# Redesigning a nanobody against a Leifsonia xyli DUF7882 protein

The target was the DUF7882 domain-containing protein from Leifsonia xyli, possibly just one domain of it.

Target sequence: MGTLQIGSTARIELDDMELEQLRVAMGVKLRCREMFAVSWTEQTQRGASEQSVLVGPGQPLLFSFDSCERPKTDRARVGELLGAASTLSGMRIETSPKPVRRSTRTDVGAAR

Starting nanobody, numbered sequentially along the chain: EVQLVESGGGLVQAGGSLRLSCVASGITLSSSSVAWYRQPPGNERDWVATIFRRETFYADSVKGRFTVSRDNAKNTLYLQMNSLEPEDTATYYCWDGRSKIWGQGTLVTVSS

Predicted complex (target, then binder):
């Protein structure tokens, strides 16, 4: 899992492949000095929470990759992100499900 | 006054080609990320293609058939559409990411 940090207030965990596509797409918009929204769903114990932040020129962005291998650019995904940036909801980050995979439980739950 | 004016739409048979133009005034397209979107009848506006400097990005549905380009001297954005399919029927809009201005659109109808 890599990490995208937006300013000092948002830190998003996502796989390195999605992180690379965001780096490219955000780079295009920021080199144009454009402002755009970024949104994602944060999973909590009690359900999904929608998050949104405005990203603009001069805001520090930190892309921390988990692997030393360079992810490939997926130009179709980059294009989707660029296309979405023109909308009010902006670029939609696809967060990974939690990586923990538990073994199958044999315990029969009580209906309660 | 900022304006984007699309032209070149019309009726074409499946397998045919059209070239759309978007002429800008009051802004300089070469300093922006500029894009084509399309709105099929009764549907939402979908992203088609983006150009920034020399980088181009395409939706999967048009990759290999459509080519976006820009003529900086004429301040004009182009969309070359080849191998048109009935699913390409839509009103096509150009969009400027810096000014956040839409054109009025040009209708493309692809008959089978």
């Amino acid at each position: 899992m890599g990490t995208l940090q937006i300013g000092s207030t948002a830190r998003i965990e996502l796989d390195d492949m999605e992180l690379e596509q965001l780096r490219v797409a955000m780079g295009v918009k920021l080199r144009c000095r454009e402002m755009f929204a970024v949104s994602w769903t944060e999973q909590t114990q009690r359900g999904a929470s929608e998050q949104s932040v405005l990203v603009g020129p001069g805001q520090p962005l930190l892309f921390s990759f988990d692997s030393c291998e360079r992810p490939k650019t997926d130009r179709a995904r980059v294009g989707e992100l660029l296309g979405a940036a023109s909308t009010l909801s902006g670029m939609r980050i696809e967060t990974s499900p939690k990586p923990v995979r538990r073994s199958t439980r044999t315990d029969v739950g009580a209906a309660r | 006054e900022v304006q984007l004016v699309e032209s070149g739409g019309g009726l074409v048979q499946a397998g045919g080609s059209l070239r759309l133009s978007c002429v800008a005034s009051g802004i300089t397209l070469s300093s922006s990320s500029v894009a084509w979107y399309r709105q099929p009848p009764g549907n939402e506006r979908d992203w088609v293609a983006t150009i920034f400097r020399r980088e181009t990005f395409y939706a999967d549905s048009v990759k290999g058939r459509f080519t976006v380009s820009r003529d900086n001297a004429k301040n004009t954005l182009y969309l070359q559409m080849n191998s048109l399919e009935p699913e390409d029927t839509a009103t096509y809009y150009c969009w400027d990411g810096r000014s956040k201005i839409w054109g009025q659109g040009t209708l493309v109808t692809v008959s089978s």

All structures and binding changes here came from computational prediction, and none was measured.

1. Once R98S was adopted, the binder was predicted to hold the target more loosely. R98, in CDR3, had only grazed the target's C32, R33 and E34, and with serine there the complex could not be placed with confidence. The arginine may have mattered more than its sparse contacts suggested, perhaps by offering a long, positive side chain near the acidic E34. The starting design remained the running best.

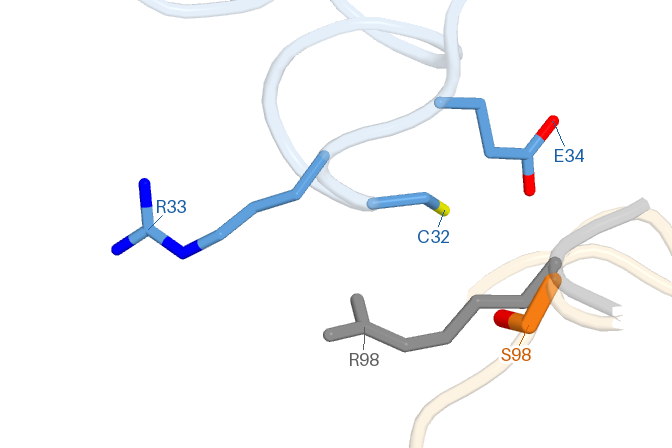
R98S overlaid on the earlier design's pose, with the old side chain in gray, the new one in orange and target residues C32, R33 and E34 in blue. Dashes in these pictures mark polar contacts in a single prediction; a bond that most other predictions lack is treated as absent in the text.

2. Introducing S31V+F52W+E55S lowered predicted binding, and no reliable pose emerged. In CDR2, F52 had packed against the target's helical V28, R31 and C32, while the binder's S31 and E55 had been at the fringe of the interface. Tryptophan may have been too bulky against that helix, but the three swaps could not be judged separately.

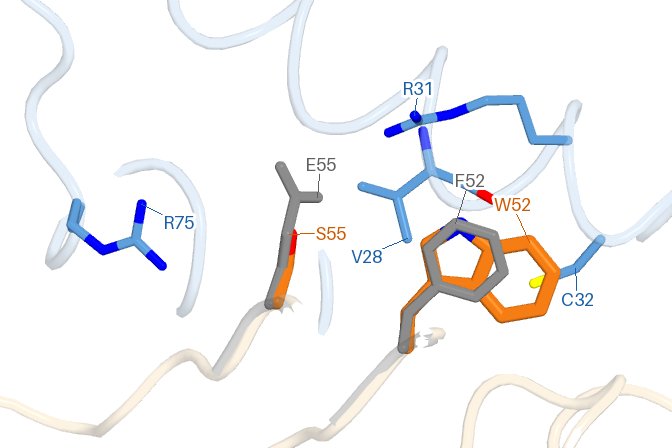
F52W and E55S on the earlier design's pose, beside target V28, R31, C32 and R75.

3. With T50L+E55M, predicted affinity diminished versus the running best. Both positions lay in CDR2, T50 just reaching the target's L82 and E55 brushing its R31 and R75. Leucine beside leucine might look a natural match, yet the docking became uncertain. Crowding at position 50 or the loss of a negative charge near two arginines could have been responsible.

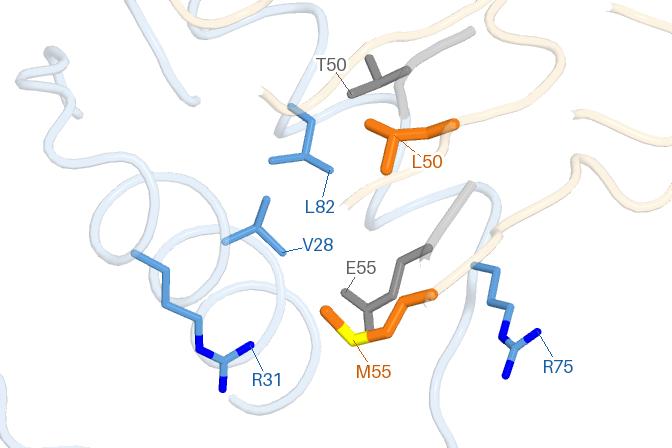
E55M and T50L with target V28, R31, R75 and L82.

4. Once T50E was in place, the modelled binding was looser, again without a dependable pose. This time the threonine had been changed alone. Glutamate would have brought a longer, charged side chain close to the target's hydrophobic L82, where giving up water is probably costly. Together with the leucine variant, this hinted at little room at position 50.

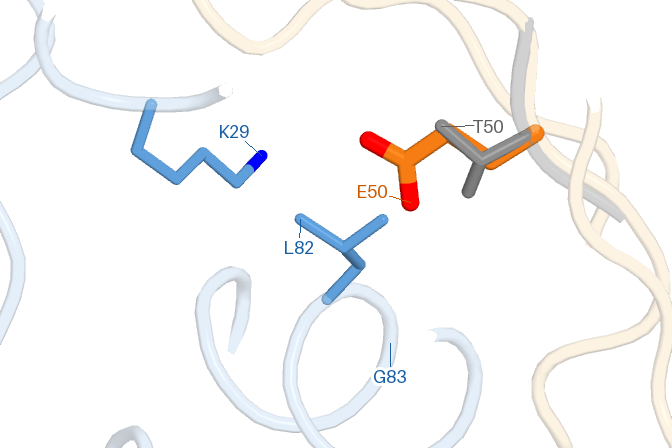
T50E placed on the earlier design's pose near target K29, L82 and G83.

5. Introducing S32N+T50R+F52N reduced the expected binding and left the binder's position unresolved. S32, in CDR1, had lightly touched the target's C32 and E34. The other swaps put a large, charged residue near the target's L82 and a polar amide where F52 had met V28, R31 and C32. Any of the three could have done the damage, and none was kept.

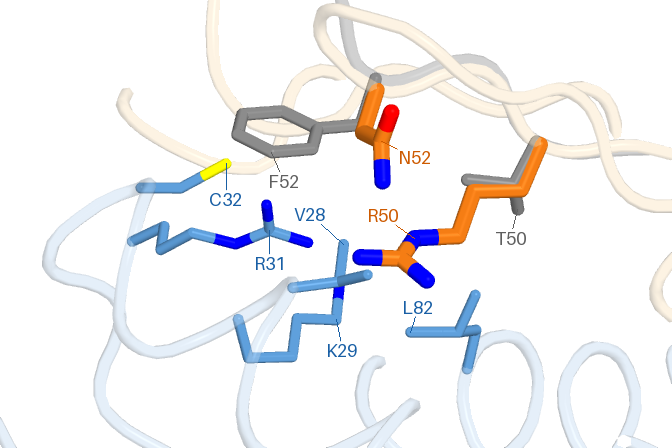
F52N and T50R on the earlier design's pose, facing target V28, K29, R31, C32 and L82.

6. For V34L+F57Y+K100Q, predicted affinity improved over the running best. In CDR2, Y57 kept the phenylalanine's packing on the target's R75, V78 and L82 and added G79. In CDR3, Q100 preserved the lysine's hydrogen bond to the backbone of target M35, so that bond did not need a charge. The binder's position 34, in CDR1, made no consistent contact before or after. Elsewhere, the binder's Y37 gained packing on target S86 and its T50 on L82, although its R98 came close to the like-charged target R33. The gain could not yet be assigned to any one swap, and all three were carried forward.

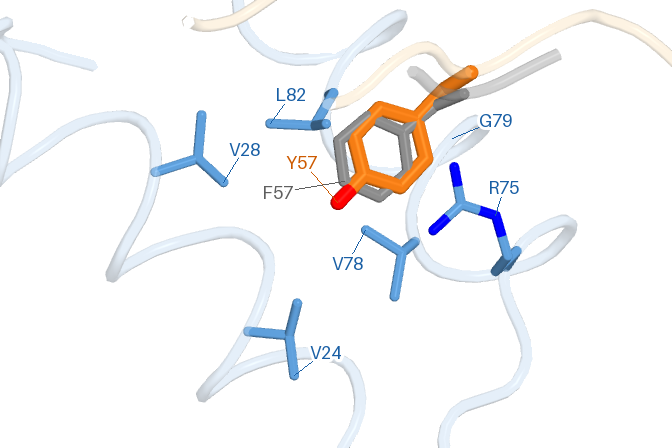
F57Y among target V24, V28, R75, V78, G79 and L82.

7. Once S33N+F52Y was adopted, the binder was predicted to bind far more loosely, with no trustworthy pose. S33 had anchored CDR1, hydrogen-bonding to the target's K29 and E34 and reaching E34 through its backbone as well. Asparagine can also form hydrogen bonds, but its extra length may not have suited that geometry. Tyrosine meanwhile enlarged the ring lying against target V28, R31 and C32, so either swap was suspect.

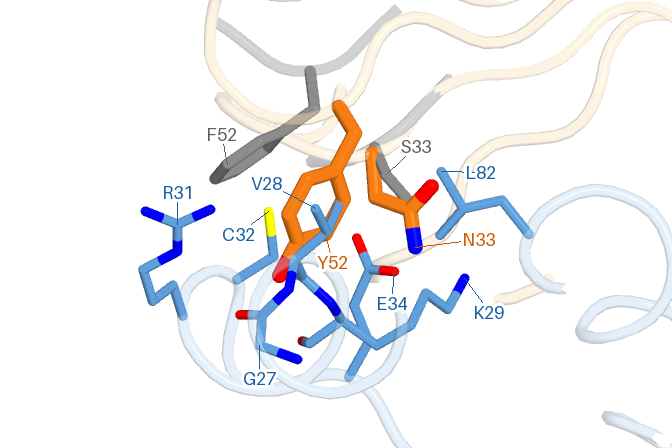
F52Y and S33N on the earlier design's pose, with target V28, K29, R31, C32 and E34 among the residues drawn.

8. Introducing G97K weakened predicted binding. G97, in CDR3, had made only glancing contact with the target's K29 and E34. A lysine could in principle have paired with E34, but the model found no convincing arrangement. It may have been repelled by K29, or the loop may have needed glycine's small size and backbone freedom.

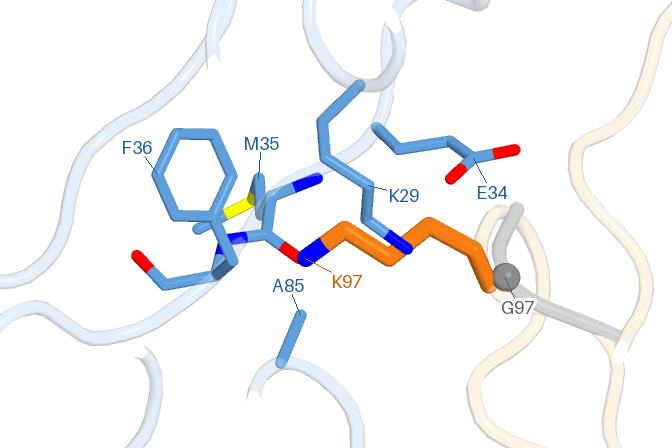
G97K overlaid on the earlier design's pose near target K29, E34, M35, F36 and A85.

9. With the reversion Y57F, computed affinity fell below that of the running best. Phenylalanine packed on the same target residues as tyrosine, R75, V78, G79 and L82, and the only contact lost was elsewhere, between the binder's R98 and the target's E34. The comparison favored tyrosine and suggested that it had contributed to the gain in variant 6, though the contacts did not reveal what its hydroxyl added. Y57 stayed.

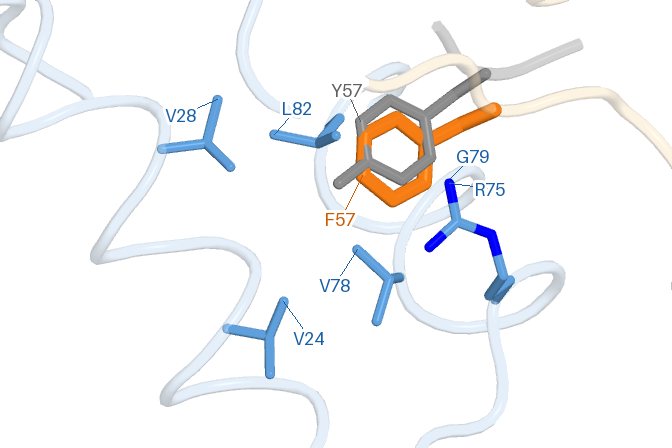
Y57F against target V24, V28, R75, V78, G79 and L82.

10. Once S32W+S33Y+G97N was made, the expected binding became much looser and the pose indeterminate. All three of these small binder residues had been near the target's E34, with S33 hydrogen-bonded to it and to K29. Two aromatic rings and an amide probably overfilled the space, and tyrosine was unlikely to reproduce the serine's short-range bonds. The share of each swap was unknown.

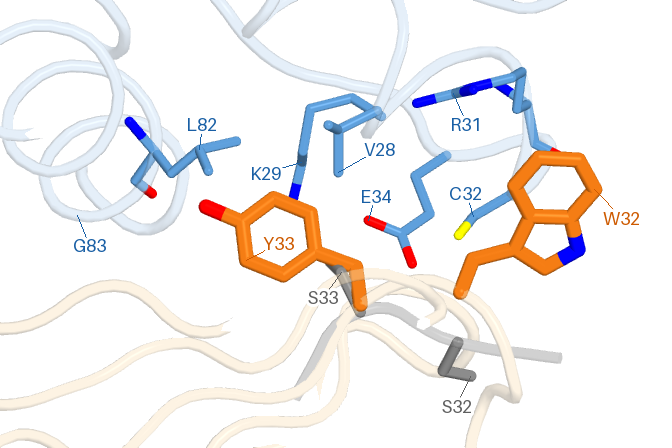
S33Y and S32W on the earlier design's pose, with nearby target residues including K29, C32 and E34.

11. Introducing S31A+F52Y+R98N sharply lowered predicted binding, and the complex could not be modelled with any certainty. In the running best, R98 packed on the target's E34 and hydrogen-bonded to it through the backbone, despite lying near target R33. The shorter asparagine may have lost that packing, in keeping with the serine result. However, tyrosine was again present at position 52, and the binder's S31, which only skimmed target C32, had changed too.

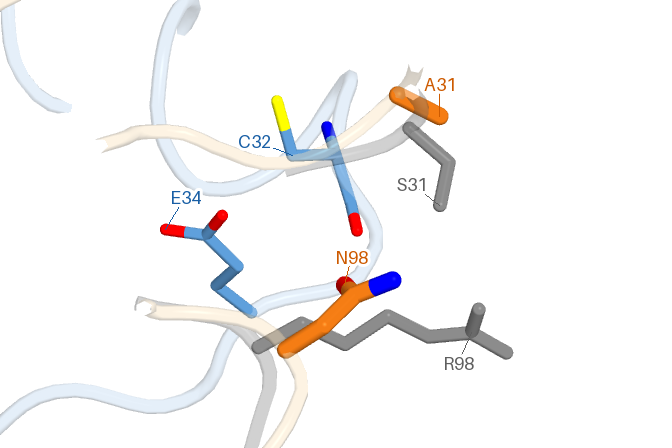
R98N and S31A on the earlier design's pose beside target C32 and E34.

12. For S31A+E55D, predicted affinity rose above that of the running best. A31, in CDR1, grazed the target's C32 just as serine had. E55 had by then formed a salt bridge with the target's R31, which the shorter aspartate gave up, retaining only a faint contact with target R75. The contacts therefore did not explain the improvement, although the salt bridge was evidently dispensable. Both swaps were carried forward, with neither singled out for credit.

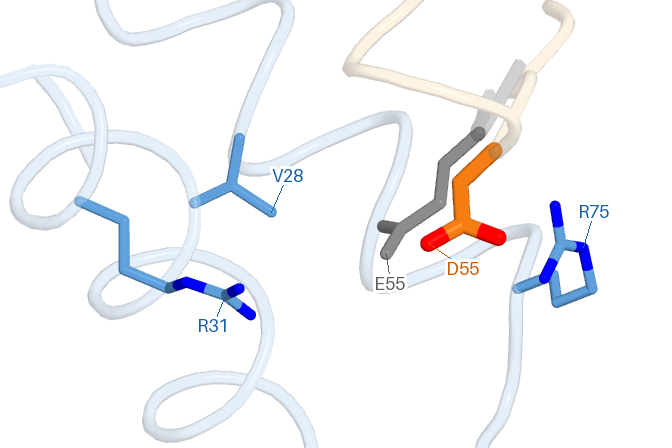
E55D with target V28, R31 and R75.

13. Once F52A was adopted, the binder was predicted to bind the target far more tightly. Phenylalanine had been packing on the target's V28 and C32, whereas alanine hardly reached them, and the binder's T50 also lost its packing on target L82. A large gain with less contact suggested that the ring had been an obstacle, and that removing it let the rest of the binder sit more comfortably. That reading fitted the earlier losses with tryptophan, tyrosine and asparagine, all larger than alanine, though each had come with other swaps. This variant became the running best.

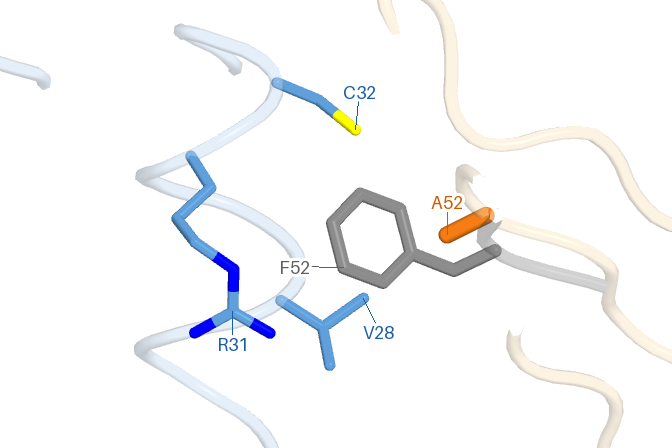
F52A facing target V28, R31 and C32.

14. Introducing D55S+T56K+Y57D cut predicted binding severely and left no credible pose. Along this stretch of CDR2, D55 had lain at the edge of the target's R31, T56 had hydrogen-bonded through its backbone to target R75, and Y57 had covered R75, V78, G79 and L82. Aspartate would have put a small, charged group on that largely nonpolar surface, and lysine a positive charge near R75. Both were plausible liabilities, but their effects were confounded with each other and with D55S.

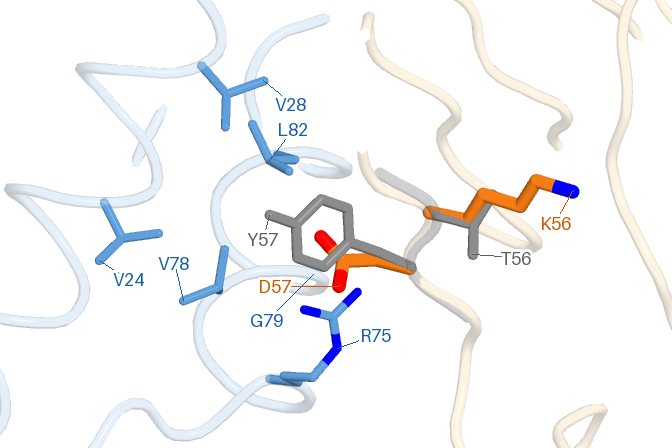
Y57D and T56K on the earlier design's pose, with target residues including R75, V78, G79 and L82.

15. With A31M+S32K+G97N, computed affinity dropped far below that of the running best, and the binding mode was uncertain. The binder's A31, S32 and G97 had made only marginal contacts around the target's K29, C32 and E34. As in variant 10, several small residues were enlarged together, and their light contacts may have concealed a tight fit.

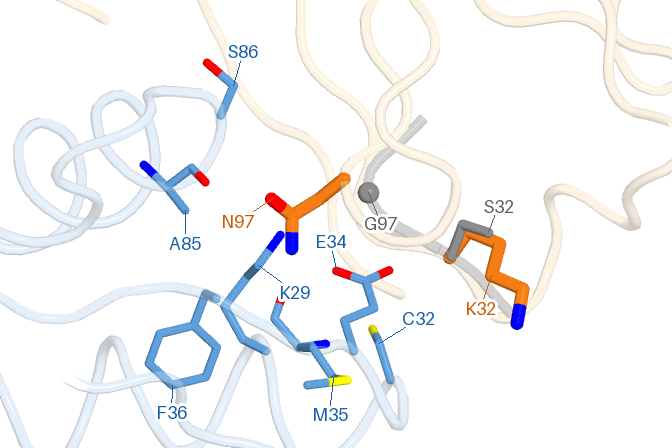
G97N and S32K on the earlier design's pose, with target residues including K29, C32, E34 and M35.

16. Once S32K was made on its own, the predicted binding was again much looser, with no well-defined pose. This swap was thus sufficient for a large loss, even though the serine had scarcely touched the target's C32 and E34. The nearby glutamate did not rescue the lysine. Since variants with asparagine and tryptophan here had also lost ground, a need for a small residue, whether for space or for the shape of CDR1, seemed the simplest inference.

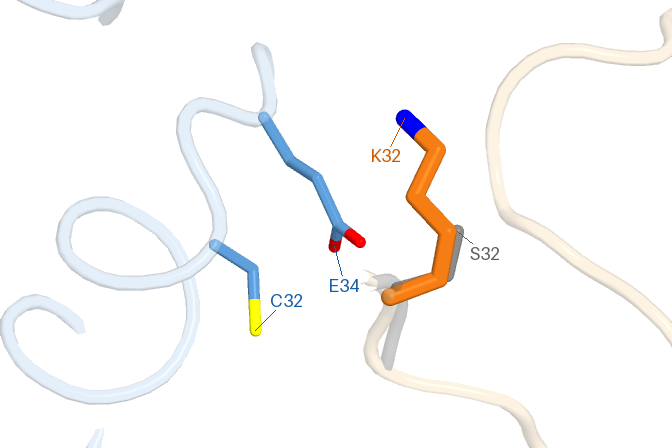
S32K overlaid on the earlier design's pose next to target C32 and E34.

17. Introducing Y57T greatly reduced the expected binding, and the model no longer settled on a pose. Threonine retained a hydroxyl but was presumably too short to span the target's R75, V78, G79 and L82. Phenylalanine had kept that packing at a smaller cost, while the aspartate variant had fared badly, so the aromatic ring appeared to be the main requirement.

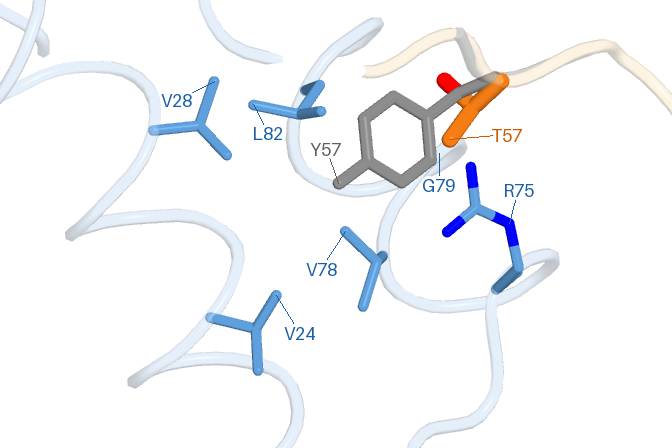
Y57T on the earlier design's pose, opposite target V24, V28, R75, V78, G79 and L82.

The best design overall was variant 13, carrying S31A+V34L+F52A+E55D+F57Y+K100Q. It was predicted to bind far better than the starting design, with a confidently modelled interface.

Final sequence: EVQLVESGGGLVQAGGSLRLSCVASGITLSASSLAWYRQPPGNERDWVATIARRDTYYADSVKGRFTVSRDNAKNTLYLQMNSLEPEDTATYYCWDGRSQIWGQGTLVTVSS

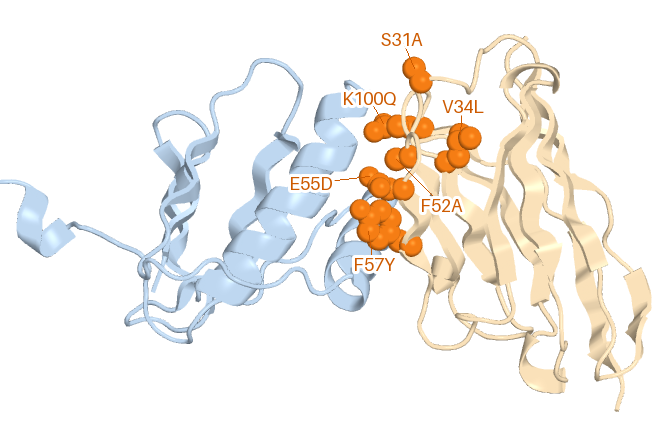
The whole final complex, with the target in pale blue, the binder in pale orange and the side chains that differ from the start as orange spheres.

Taken together, the predictions favored aromatic packing on the target's helical surface from R75 to S86. The binder's Y57 covered R75, V78, G79 and L82, with tyrosine preferred to phenylalanine, and the backbone of its T56 bonded to R75. Framework residues, never varied here, did much of the rest: W47 packed on target G79 and G83, while Y37 packed on and hydrogen-bonded to G83 and S86. The binder's W102 and CDR3 W95 also rested on S86.

Around the target's K29 to M35, the predictions favored well-placed hydrogen bonds. The binder's small S33 bonded to K29 and E34, and its Q100 to the backbone of M35. Its long R98 packed on E34, bonded to it through the backbone and also bonded to the backbone of C32. Opposite the target's V28 and C32, binder position 52 did best as a small alanine.

The predictions argued against enlarging binder positions 32, 50 and 97, shortening R98 or removing the ring at 57, and, less directly, against replacing S33 or putting bulk at 52. Lysines added near the target's E34 did not pay, and a salt bridge to its R31 was not required. What this target appeared to favor was aromatic cover on one helix, precise polar contacts along the R33 to M35 loop, and small side chains where space seemed tight.